Antibody Fv variants against an XRE-family helix-turn-helix domain

The binder covers a mostly helical surface on the helix-turn-helix domain of a bacterial XRE-family DNA-binding transcriptional regulator. Two helices and their connecting turn form much of this surface, with a later helix alongside.

Target sequence: MDDIALYEAAKAADDGNRIPAEVLYATLDGAHRIKAWRNYRKLTLQALADSAGISKAFLSQIENGKRTGTIAVLSALARALDVPVDLLAE

Starting Fv: VH: EVQLVESGGGLVQPDGSLRLSCAVSGYSITSGYNHNWIRQAPGKGLEWVASVASLGSTFYNPSVKGRITISRDDSKNTFYLQMNSLRAEDTAVYYCARWVNIGRGSLLDVWGQGTLVTVSS VL: DIQLTQSPSSLSASVGDRVTITCRASQSLSYDGIDYLNWYQQKPGKAPKLLIYAASSLQSGVPSRFSGSGSGTDFTLTISSLQPEDFATYYCQQDYDFPRTFGQGTKVEIK

Co-folded model of the target and the binder:
């Protein structure tokens, strides 16, 4: 199944959908899942960091895979991105 | 004018409970600001206690986790510190403060006057 | 946790003196050219007041005799000509990581 067909299948399967096609494709292309969700929500790094109550430096380290967030941090990011926290956990 | 005003301090017995309030005026606590409690034991330095983010997520200093809860009431534009199982080492002036990201850094820009909590032995 | 160590713990100085206070972090506080290190002033019986943010940026309303410098792990607060109202305790604070932490403070007293 090519990438376009996978993308269209994911969009067509939106039944209370867990992961949007844009997020899925970004992660398949190597983006960190938090960055992929942030881009999907059209949030800047600054805006997400503000909403989650963490510094921009700390969020950047998480998005670049240099740090794994604690459960408290991941929960804050999940709330700010409006997604279930299990979609951000690895 | 932006103001943070703490209240609810006082004398409390060991193992007792106390709820501190920080009343905010001049802006809405839901408008993208994060709020903190910082404490200072008599003659000692400053210690960060807890934060609540603008969307409600909470963070705690490990030294107080399990005994202290930060919360807020958006309708009263007030945030709180619930302190349980109080010990002598919790005796301090408790400040509330606003945290901001400003693009070129992040900082605690506005502080309340503080409220004293004394845990008698 | 990021530990901040201030030096000295206290000092005595005269009005007009140049005062320097250092703060050393247990790890770098730099991200994208910004150092997440702030300085606060606290007078007895009063709340802390922000002086310097991002290592070197002066907060609005703070006299220009206050300056901050340094990057990475080593930072300095300088008062170029000490005034009577500057006798206080000074704290550095990092906002790079959780938990947010403060230095132990430096008390500046009149000689």
């Amino acid at each position: 199944m090519d990438d376009i067909a996978l993308y269209e299948a994911a969009k067509a399967a939106d039944d209370g959908n867990r992961i949007p096609a844009e997020v899925l494709y970004a992660t398949l292309d190597g983006a960190h899942r938090i960055k992929a969700w942030r881009n999907y929500r059209k949030l800047t790094l600054q805006a997400l960091a503000d909403s989650a109550g963490i510094s921009k430096a700390f969020l950047s380290q998480i998005e670049n895979g240099k740090r794994t967030g604690t459960i408290a941090v991941l929960s804050a990011l999940a709330r700010a991105l409006d997604v279930p926290v299990d979609l951000l956990a690895e | 004018e932006v103001q943070l005003v703490e209240s609810g301090g006082g004398l409390v017995q060991p193992d007792g409970s106390l709820r501190l309030s920080c009343a905010v005026s001049g802006y809405s606590i839901t408008s993208g600001y994060n709020h903190n409690w910082i404490r200072q034991a008599p003659g000692k330095g400053l210690e960060w206690v807890a934060s609540v983010a603008s969307l409600g997520s909470t963070f705690y200093n490990p030294s107080v986790k399990g005994r202290i809860t930060i919360s807020r009431d958006d309708s009263k534009n007030t945030f709180y510190l619930q302190m349980n199982s109080l010990r002598a080492e919790d005796t301090a002036v408790y400040y509330c403060a606003r945290w901001v990201n400003i693009g070129r850094g992040s900082l605690l820009d506005v502080w309340g006057q503080g409220t004293l909590v004394t845990v008698s032995s | 946790d990021i530990q901040l160590t201030q030096s000295p713990s206290s000092l005595s100085a005269s009005v007009g003196d140049r005062v320097t206070i250092t703060c050393r972090a247990s790890q770098s506080l730099s991200y994208d050219g910004i150092d997440y290190l702030n300085w606060y002033q606290q007078k007895p019986g009063k709340a802390p007041k922000l002086l310097i943010y991002a290592a070197s940026s002066l907060q609005s309303g703070v006299p220009s005799r206050f300056s901050g410098s340094g990057s990475g792990t080593d930072f300095t607060l300088t008062i170029s000509s000490l005034q009577p109202e500057d006798f206080a305790t000074y704290y550095c604070q990092q906002d790079y990581d959780f938990p947010r932490t403060f230095g132990q403070g430096t008390k500046v007293e009149i000689k």

Binder residues carry a VH or VL label and are numbered sequentially along each chain, not by an antibody scheme; unlabelled residues are the target's. Initially, VH CDR-H2 lies against Ala72 to Ala80, both CDR3 loops meet the turn at Gly53 to Ser55, and VL reaches Lys56 to Arg67. Each variant is compared with the parent, the best design so far. All structures, and every gain, loss or neutral effect, are computed rather than measured.

1. For the VH p.Asn101Tyr variant, we'd expect weaker binding than the parent's. The asparagine in CDR-H3 rests against Asp50, and the tyrosine variant cannot be placed reliably on the target. A large ring may fit poorly where a compact polar amide sits.

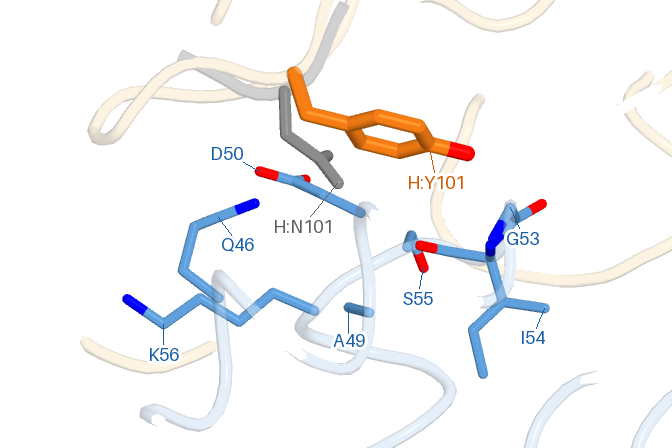
VH p.Asn101Tyr near Gln46, Asp50 and Lys56, with the old side chain gray, the new one orange and target residues blue. Dashes in these pictures mark polar contacts in a single prediction; the text goes by what most predictions agree on, which may be fewer bonds.

2. With VH p.Leu55Trp, the modelled association seems to deteriorate sharply. This CDR-H2 leucine lies against Arg79 and Ala80, and its backbone hydrogen-bonds to Arg79. No dependable binding mode emerges with tryptophan, whose rigid indole is plausibly the wrong shape for a site that accommodates a branched aliphatic group.

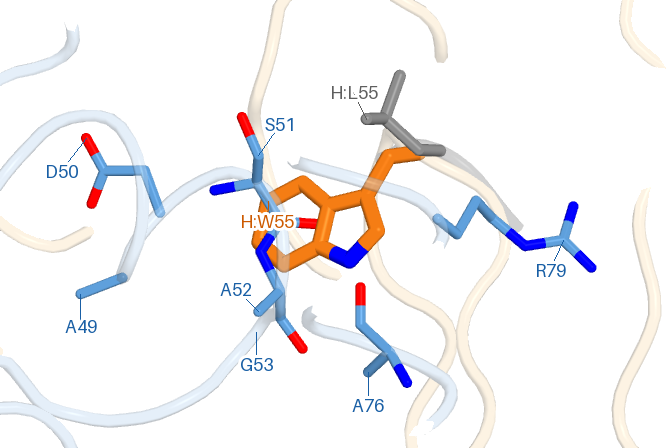
VH p.Leu55Trp, superposed on the parent's pose, near Ser51, Ala76 and Arg79.

3. Bearing VH p.Ala53Met and VL p.Phe98Val, the binder is predicted to bind less strongly. The CDR-H2 alanine only grazes Ser51, Ala52 and Gly53, while the CDR-L3 phenylalanine covers Ile54 and Phe58. The variant's placement is uncertain. Methionine could crowd the turn and valine offers less nonpolar surface, but their effects cannot be separated.

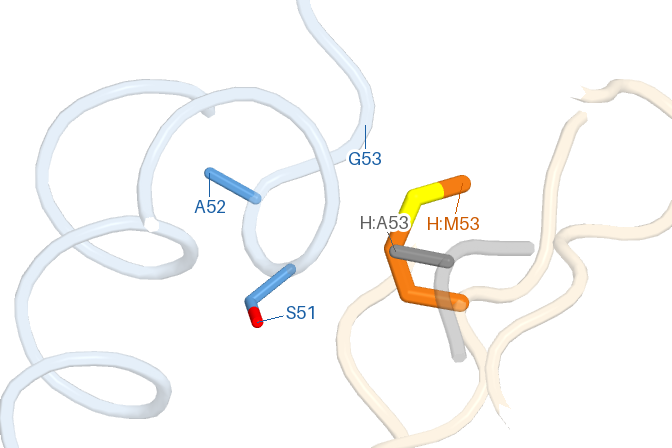
VH p.Ala53Met beside Ser51, Ala52 and Gly53.

4. For the variant with VH p.Phe59Trp, VL p.Tyr31Ile and VL p.Tyr96His, predicted affinity falls steeply. In the parent, VH Phe59 fills a nonpolar patch formed by Ala52, Ile54, Ala72, Val73 and Ala76. VL Tyr31 lies along Lys56, Ala57 and Ser60, and VL Tyr96 hydrogen-bonds to Gln61 and, through its backbone, to Ser55. Three aromatic contacts change at once, and no reliable complex remains to show which matters most.

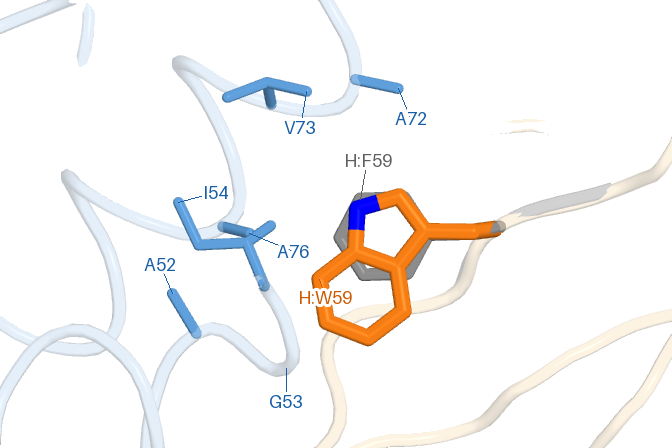
VH p.Phe59Trp, overlaid on the parent's pose, among Ile54, Ala72, Val73 and Ala76.

5. After VL p.Tyr31Leu, p.Tyr96Phe and p.Asp97Ser, computed affinity is lower. Both tyrosine hydroxyls go, as does the CDR-L3 aspartate that touches Phe58 and forms a salt bridge with Arg67. The new contacts are unresolved. Losing the charge pair is a reasonable suspect, though it is not tested alone.

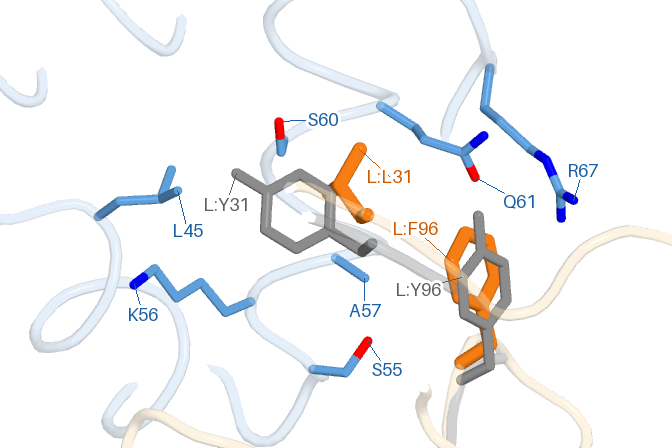
VL p.Tyr96Phe and p.Tyr31Leu near Ala57, Ser60, Gln61 and Arg67.

6. For the VH p.Leu55Tyr and p.Ser57Arg variant, we'd expect binding to be weaker than the parent's. The leucine meets Arg79 and Ala80, and the small serine sits against Ala76. No trustworthy arrangement is found for their replacements. Both add bulk against the helix, and the arginine brings positive charge near Arg79, so either could be responsible.

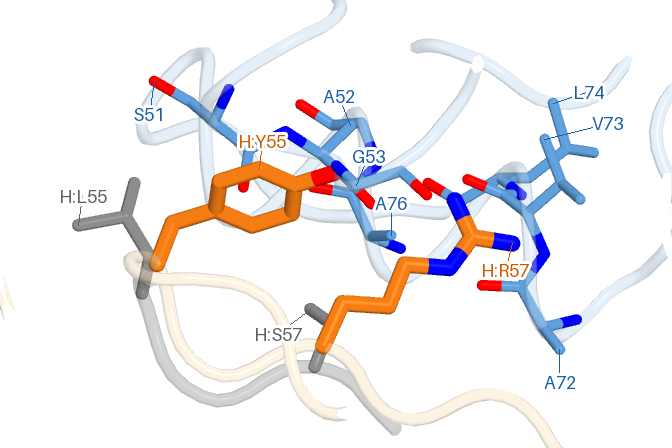
VH p.Leu55Tyr and p.Ser57Arg, placed on the parent's pose, near Ser51, Val73 and Ala76.

7. With VH p.Ser106Thr, the predicted association seems to deteriorate. This CDR-H3 serine makes only glancing contact with Ser55, yet adding a methyl group leaves the complex poorly defined. The contacts do not explain this; branching might disturb the loop's shape.

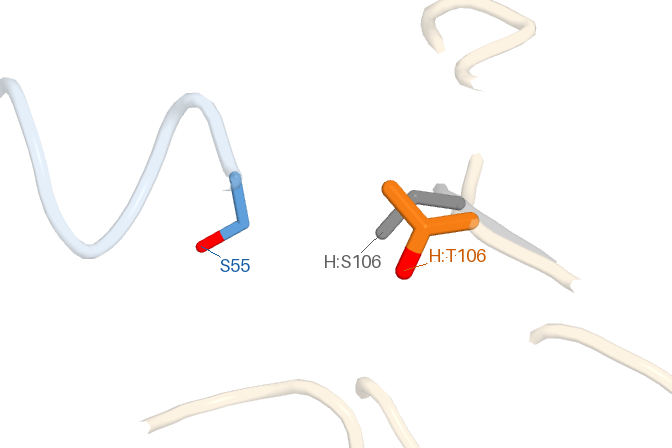
VH p.Ser106Thr beside Ser55.

8. Bearing VH p.Thr58Arg, VH p.Gly103Tyr and VL p.Tyr96Asn, the binder is expected to bind less strongly. The threonine just brushes Ala72, the CDR-H3 glycine's backbone hydrogen-bonds to Lys56, and the tyrosine meets Ser55, Ala57 and Gln61. The variant has no well-supported position on the target. Glycine permits backbone angles that tyrosine disfavors, which is one possible cause among the three mutations.

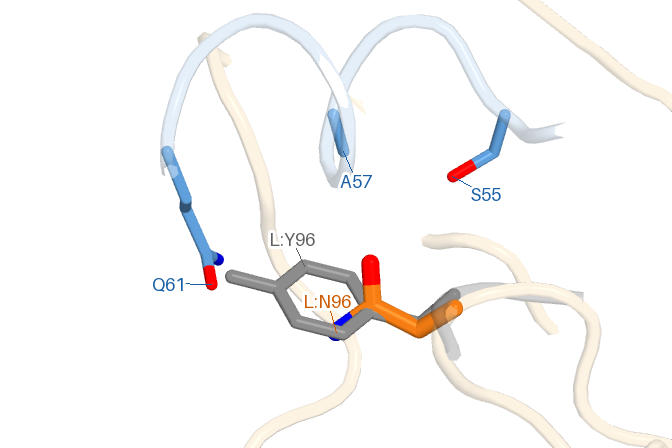
VL p.Tyr96Asn, superposed on the parent's pose, near Ser55, Ala57 and Gln61.

9. For the VH p.Asn34Tyr, p.Leu55Asp and p.Gly103Tyr variant, predicted affinity falls far below the parent's. The CDR-H1 asparagine lies at the edge of contact with Asp50 and Gly53, the leucine covers Arg79 and Ala80, and the glycine holds Lys56. Aspartate might in principle pair with Arg79, but it sacrifices nonpolar surface, and no credible complex forms. The two added tyrosines may share the blame.

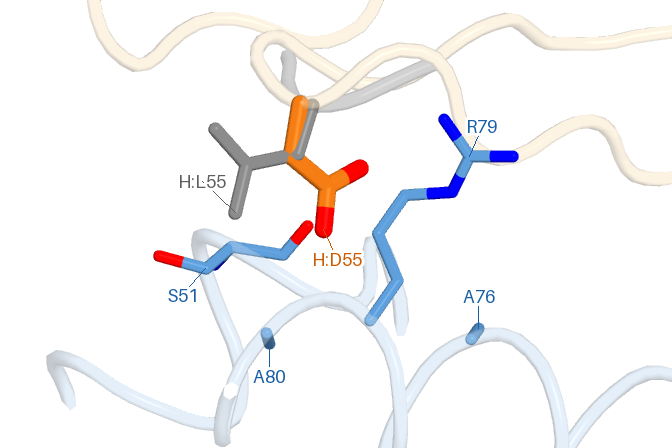
VH p.Leu55Asp, overlaid on the parent's pose, near Ser51, Arg79 and Ala80.

10. After VL p.Phe98Ser, computed affinity is about the same. The ring's contact with Ile54 and Phe58 shrinks to a faint touch on Phe58, and VL Arg100 loses its hydrogen bond to the Gly53 backbone. These interactions apparently contribute little net benefit, which casts some suspicion on the methionine in variant 3. The parent keeps its phenylalanine.

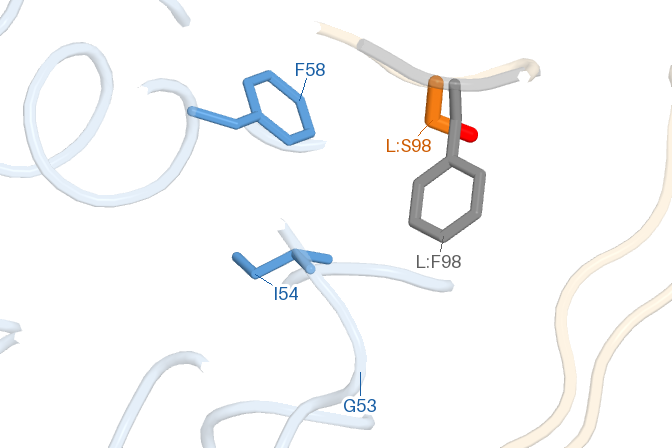
VL p.Phe98Ser near Gly53, Ile54 and Phe58.

11. For the VL p.Tyr31Asp variant, we'd expect stronger binding than the parent's. The CDR-L1 tyrosine lies along Lys56, Ala57 and Ser60; aspartate keeps the Ala57 contact and adds a hydrogen bond to Gln61. The VH Asn101 backbone also gains a bond to Gln46. This polar, lysine-bearing edge seems to suit a short acidic group, which the earlier isoleucine and leucine could not supply. The variant becomes the parent.

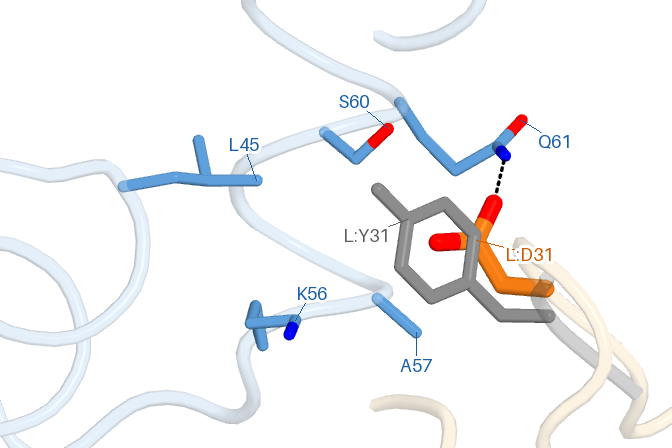
VL p.Tyr31Asp near Lys56, Ala57, Ser60 and Gln61.

12. With VH p.Thr58Ile, VL p.Tyr36Lys and VL p.Asp95Pro, the modelled association seems to deteriorate greatly. In the parent, the threonine skims Ala72, the CDR-L1 tyrosine rests on Ser55 and Ala57, and the CDR-L3 aspartate's backbone hydrogen-bonds to Ser55. The variant cannot be positioned with confidence. Proline may distort that backbone and lysine may be repelled by Lys56, but neither effect is isolated.

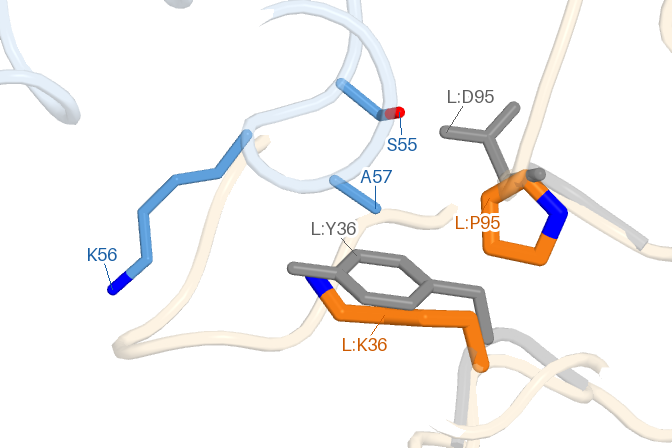
VL p.Tyr36Lys and p.Asp95Pro, placed on the parent's pose, near Ser55, Lys56 and Ala57.

13. Bearing VH p.Phe59Ser, the binder is predicted to bind far less strongly. The phenyl ring covers Ile54, Ala72, Val73 and Ala76, and without it no stable placement is found. Serine presumably leaves this nonpolar patch unfilled. The contrast with variant 10 is useful: the same substitution can be neutral at one interface phenylalanine and very costly at another.

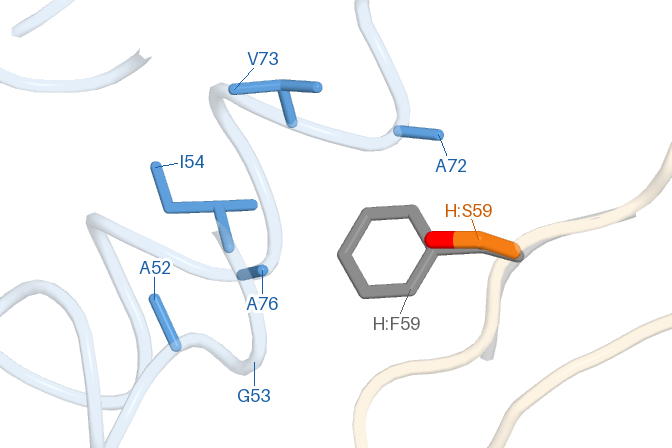
VH p.Phe59Ser, superposed on the parent's pose, among Ile54, Ala72, Val73 and Ala76.

14. For the VH p.Trp99Phe and VL p.Arg100Ile variant, predicted affinity rises substantially. The CDR-H3 tryptophan spans Gly53 to Ser55, whereas phenylalanine meets only Ser55. The CDR-L3 arginine hardly reaches Gly53, and isoleucine makes no lasting target contact. Nearby, VH Asn34 trades a bond to the Asp50 backbone for contact with Gly53. VH Asn101 now leans on Gln46 instead of bonding to it and gains a bond to the Ile54 backbone, while VH Phe59 leaves Ile54. Smaller side chains may let the loops settle better around the turn, though the credit belongs to the pair. Both mutations are carried forward.

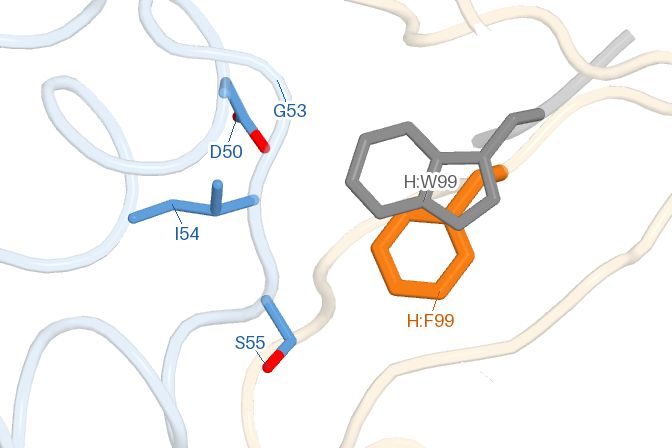
VH p.Trp99Phe near Asp50, Gly53, Ile54 and Ser55.

15. After VL p.Tyr96Ala, computed affinity is higher. In this parent, tyrosine lies against Gln61 and hydrogen-bonds to it through both side chain and backbone. Alanine retains only the backbone bond, so the contacts alone do not explain the gain; relief of crowding is possible. Histidine, phenylalanine and asparagine here came with other mutations, so those losses say little about this position. Alanine is kept.

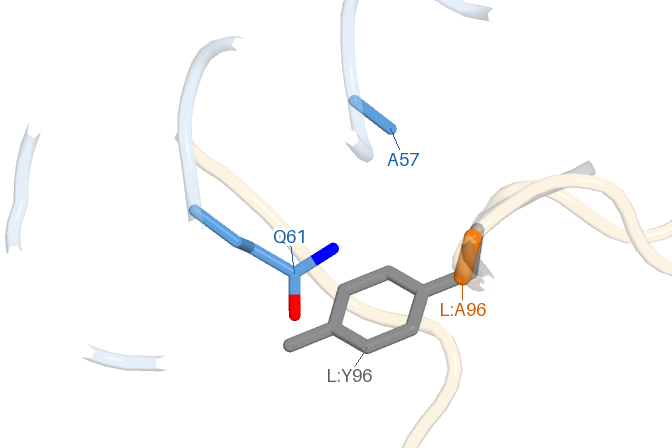
VL p.Tyr96Ala beside Ala57 and Gln61.

16. For the variant with VH p.Gly32Arg, VH p.Ser57Asn and VL p.Tyr36Asn, we'd expect binding to be stronger than the parent's. The CDR-H1 glycine scarcely reaches Asp50, whereas arginine lies against it and forms a salt bridge. The asparagines preserve their predecessors' contacts, with Ala76 and Ala57 respectively, and VH Leu55 regains contact with Arg79. The new charge pair is the most visible explanation, but is not tested separately. All three mutations are kept.

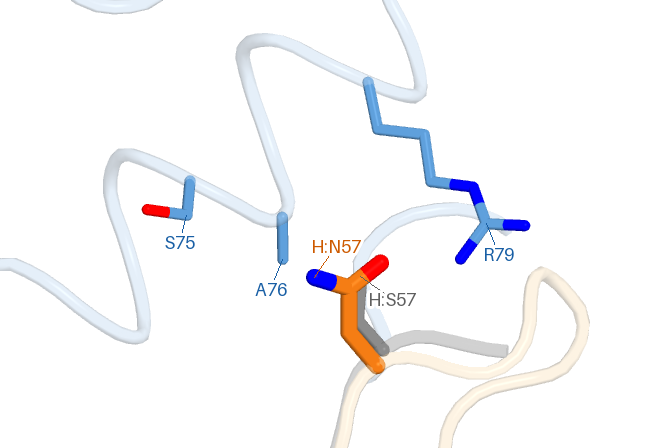
VH p.Ser57Asn near Ser75, Ala76 and Arg79.

The best design overall is variant 16, with a confidently modelled interface and predicted binding far stronger than at the start. It carries VH p.Gly32Arg, p.Ser57Asn and p.Trp99Phe, and VL p.Tyr31Asp, p.Tyr36Asn, p.Tyr96Ala and p.Arg100Ile.

Final Fv: VH: EVQLVESGGGLVQPDGSLRLSCAVSGYSITSRYNHNWIRQAPGKGLEWVASVASLGNTFYNPSVKGRITISRDDSKNTFYLQMNSLRAEDTAVYYCARFVNIGRGSLLDVWGQGTLVTVSS VL: DIQLTQSPSSLSASVGDRVTITCRASQSLSDDGIDNLNWYQQKPGKAPKLLIYAASSLQSGVPSRFSGSGSGTDFTLTISSLQPEDFATYYCQQDADFPITFGQGTKVEIK

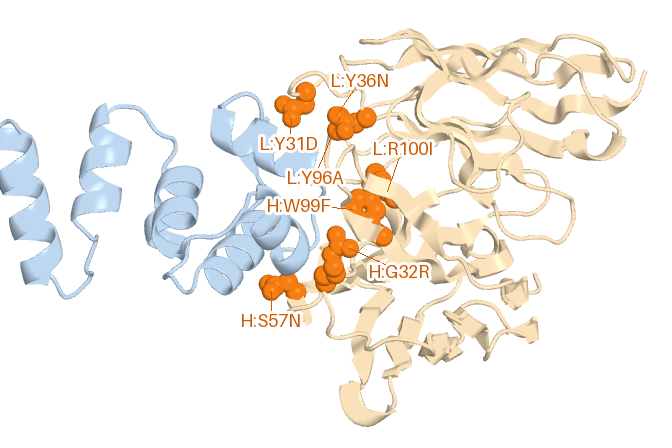
The whole final complex, with the target pale blue, the binder pale orange and side chains that differ from the start as orange spheres.

The predictions favor nonpolar anchors on the later helix: phenylalanine at VH 59 over Ala72, Val73 and Ala76, and leucine at VH 55 against Arg79 and Ala80. Around the turn they favor a compact CDR-H3. In the final model, VH Asn101 hydrogen-bonds to Asp50 and the Ile54 and Lys56 backbones, and the backbones of VH Ile102 and Gly103 hold Lys56. Phenylalanine at VH 99 is favored together with isoleucine at VL 100.

At the edges, the favored design matches the target's charges, pairing VH Arg32 with Asp50, VL Asp31 with Lys66, and VL Asp97 with Arg67. Near Gln61, a short acidic residue at VL 31 and alanine at VL 96 fare better than tyrosines, while the ring at VL 98 appears dispensable in the starting design. The clearest mutations to avoid are serine at VH 59, tryptophan at VH 55, tyrosine at VH 101 and threonine at VH 106. Tyrosine at VH 103 and proline at VL 95 also warrant caution, though both are seen only in combinations.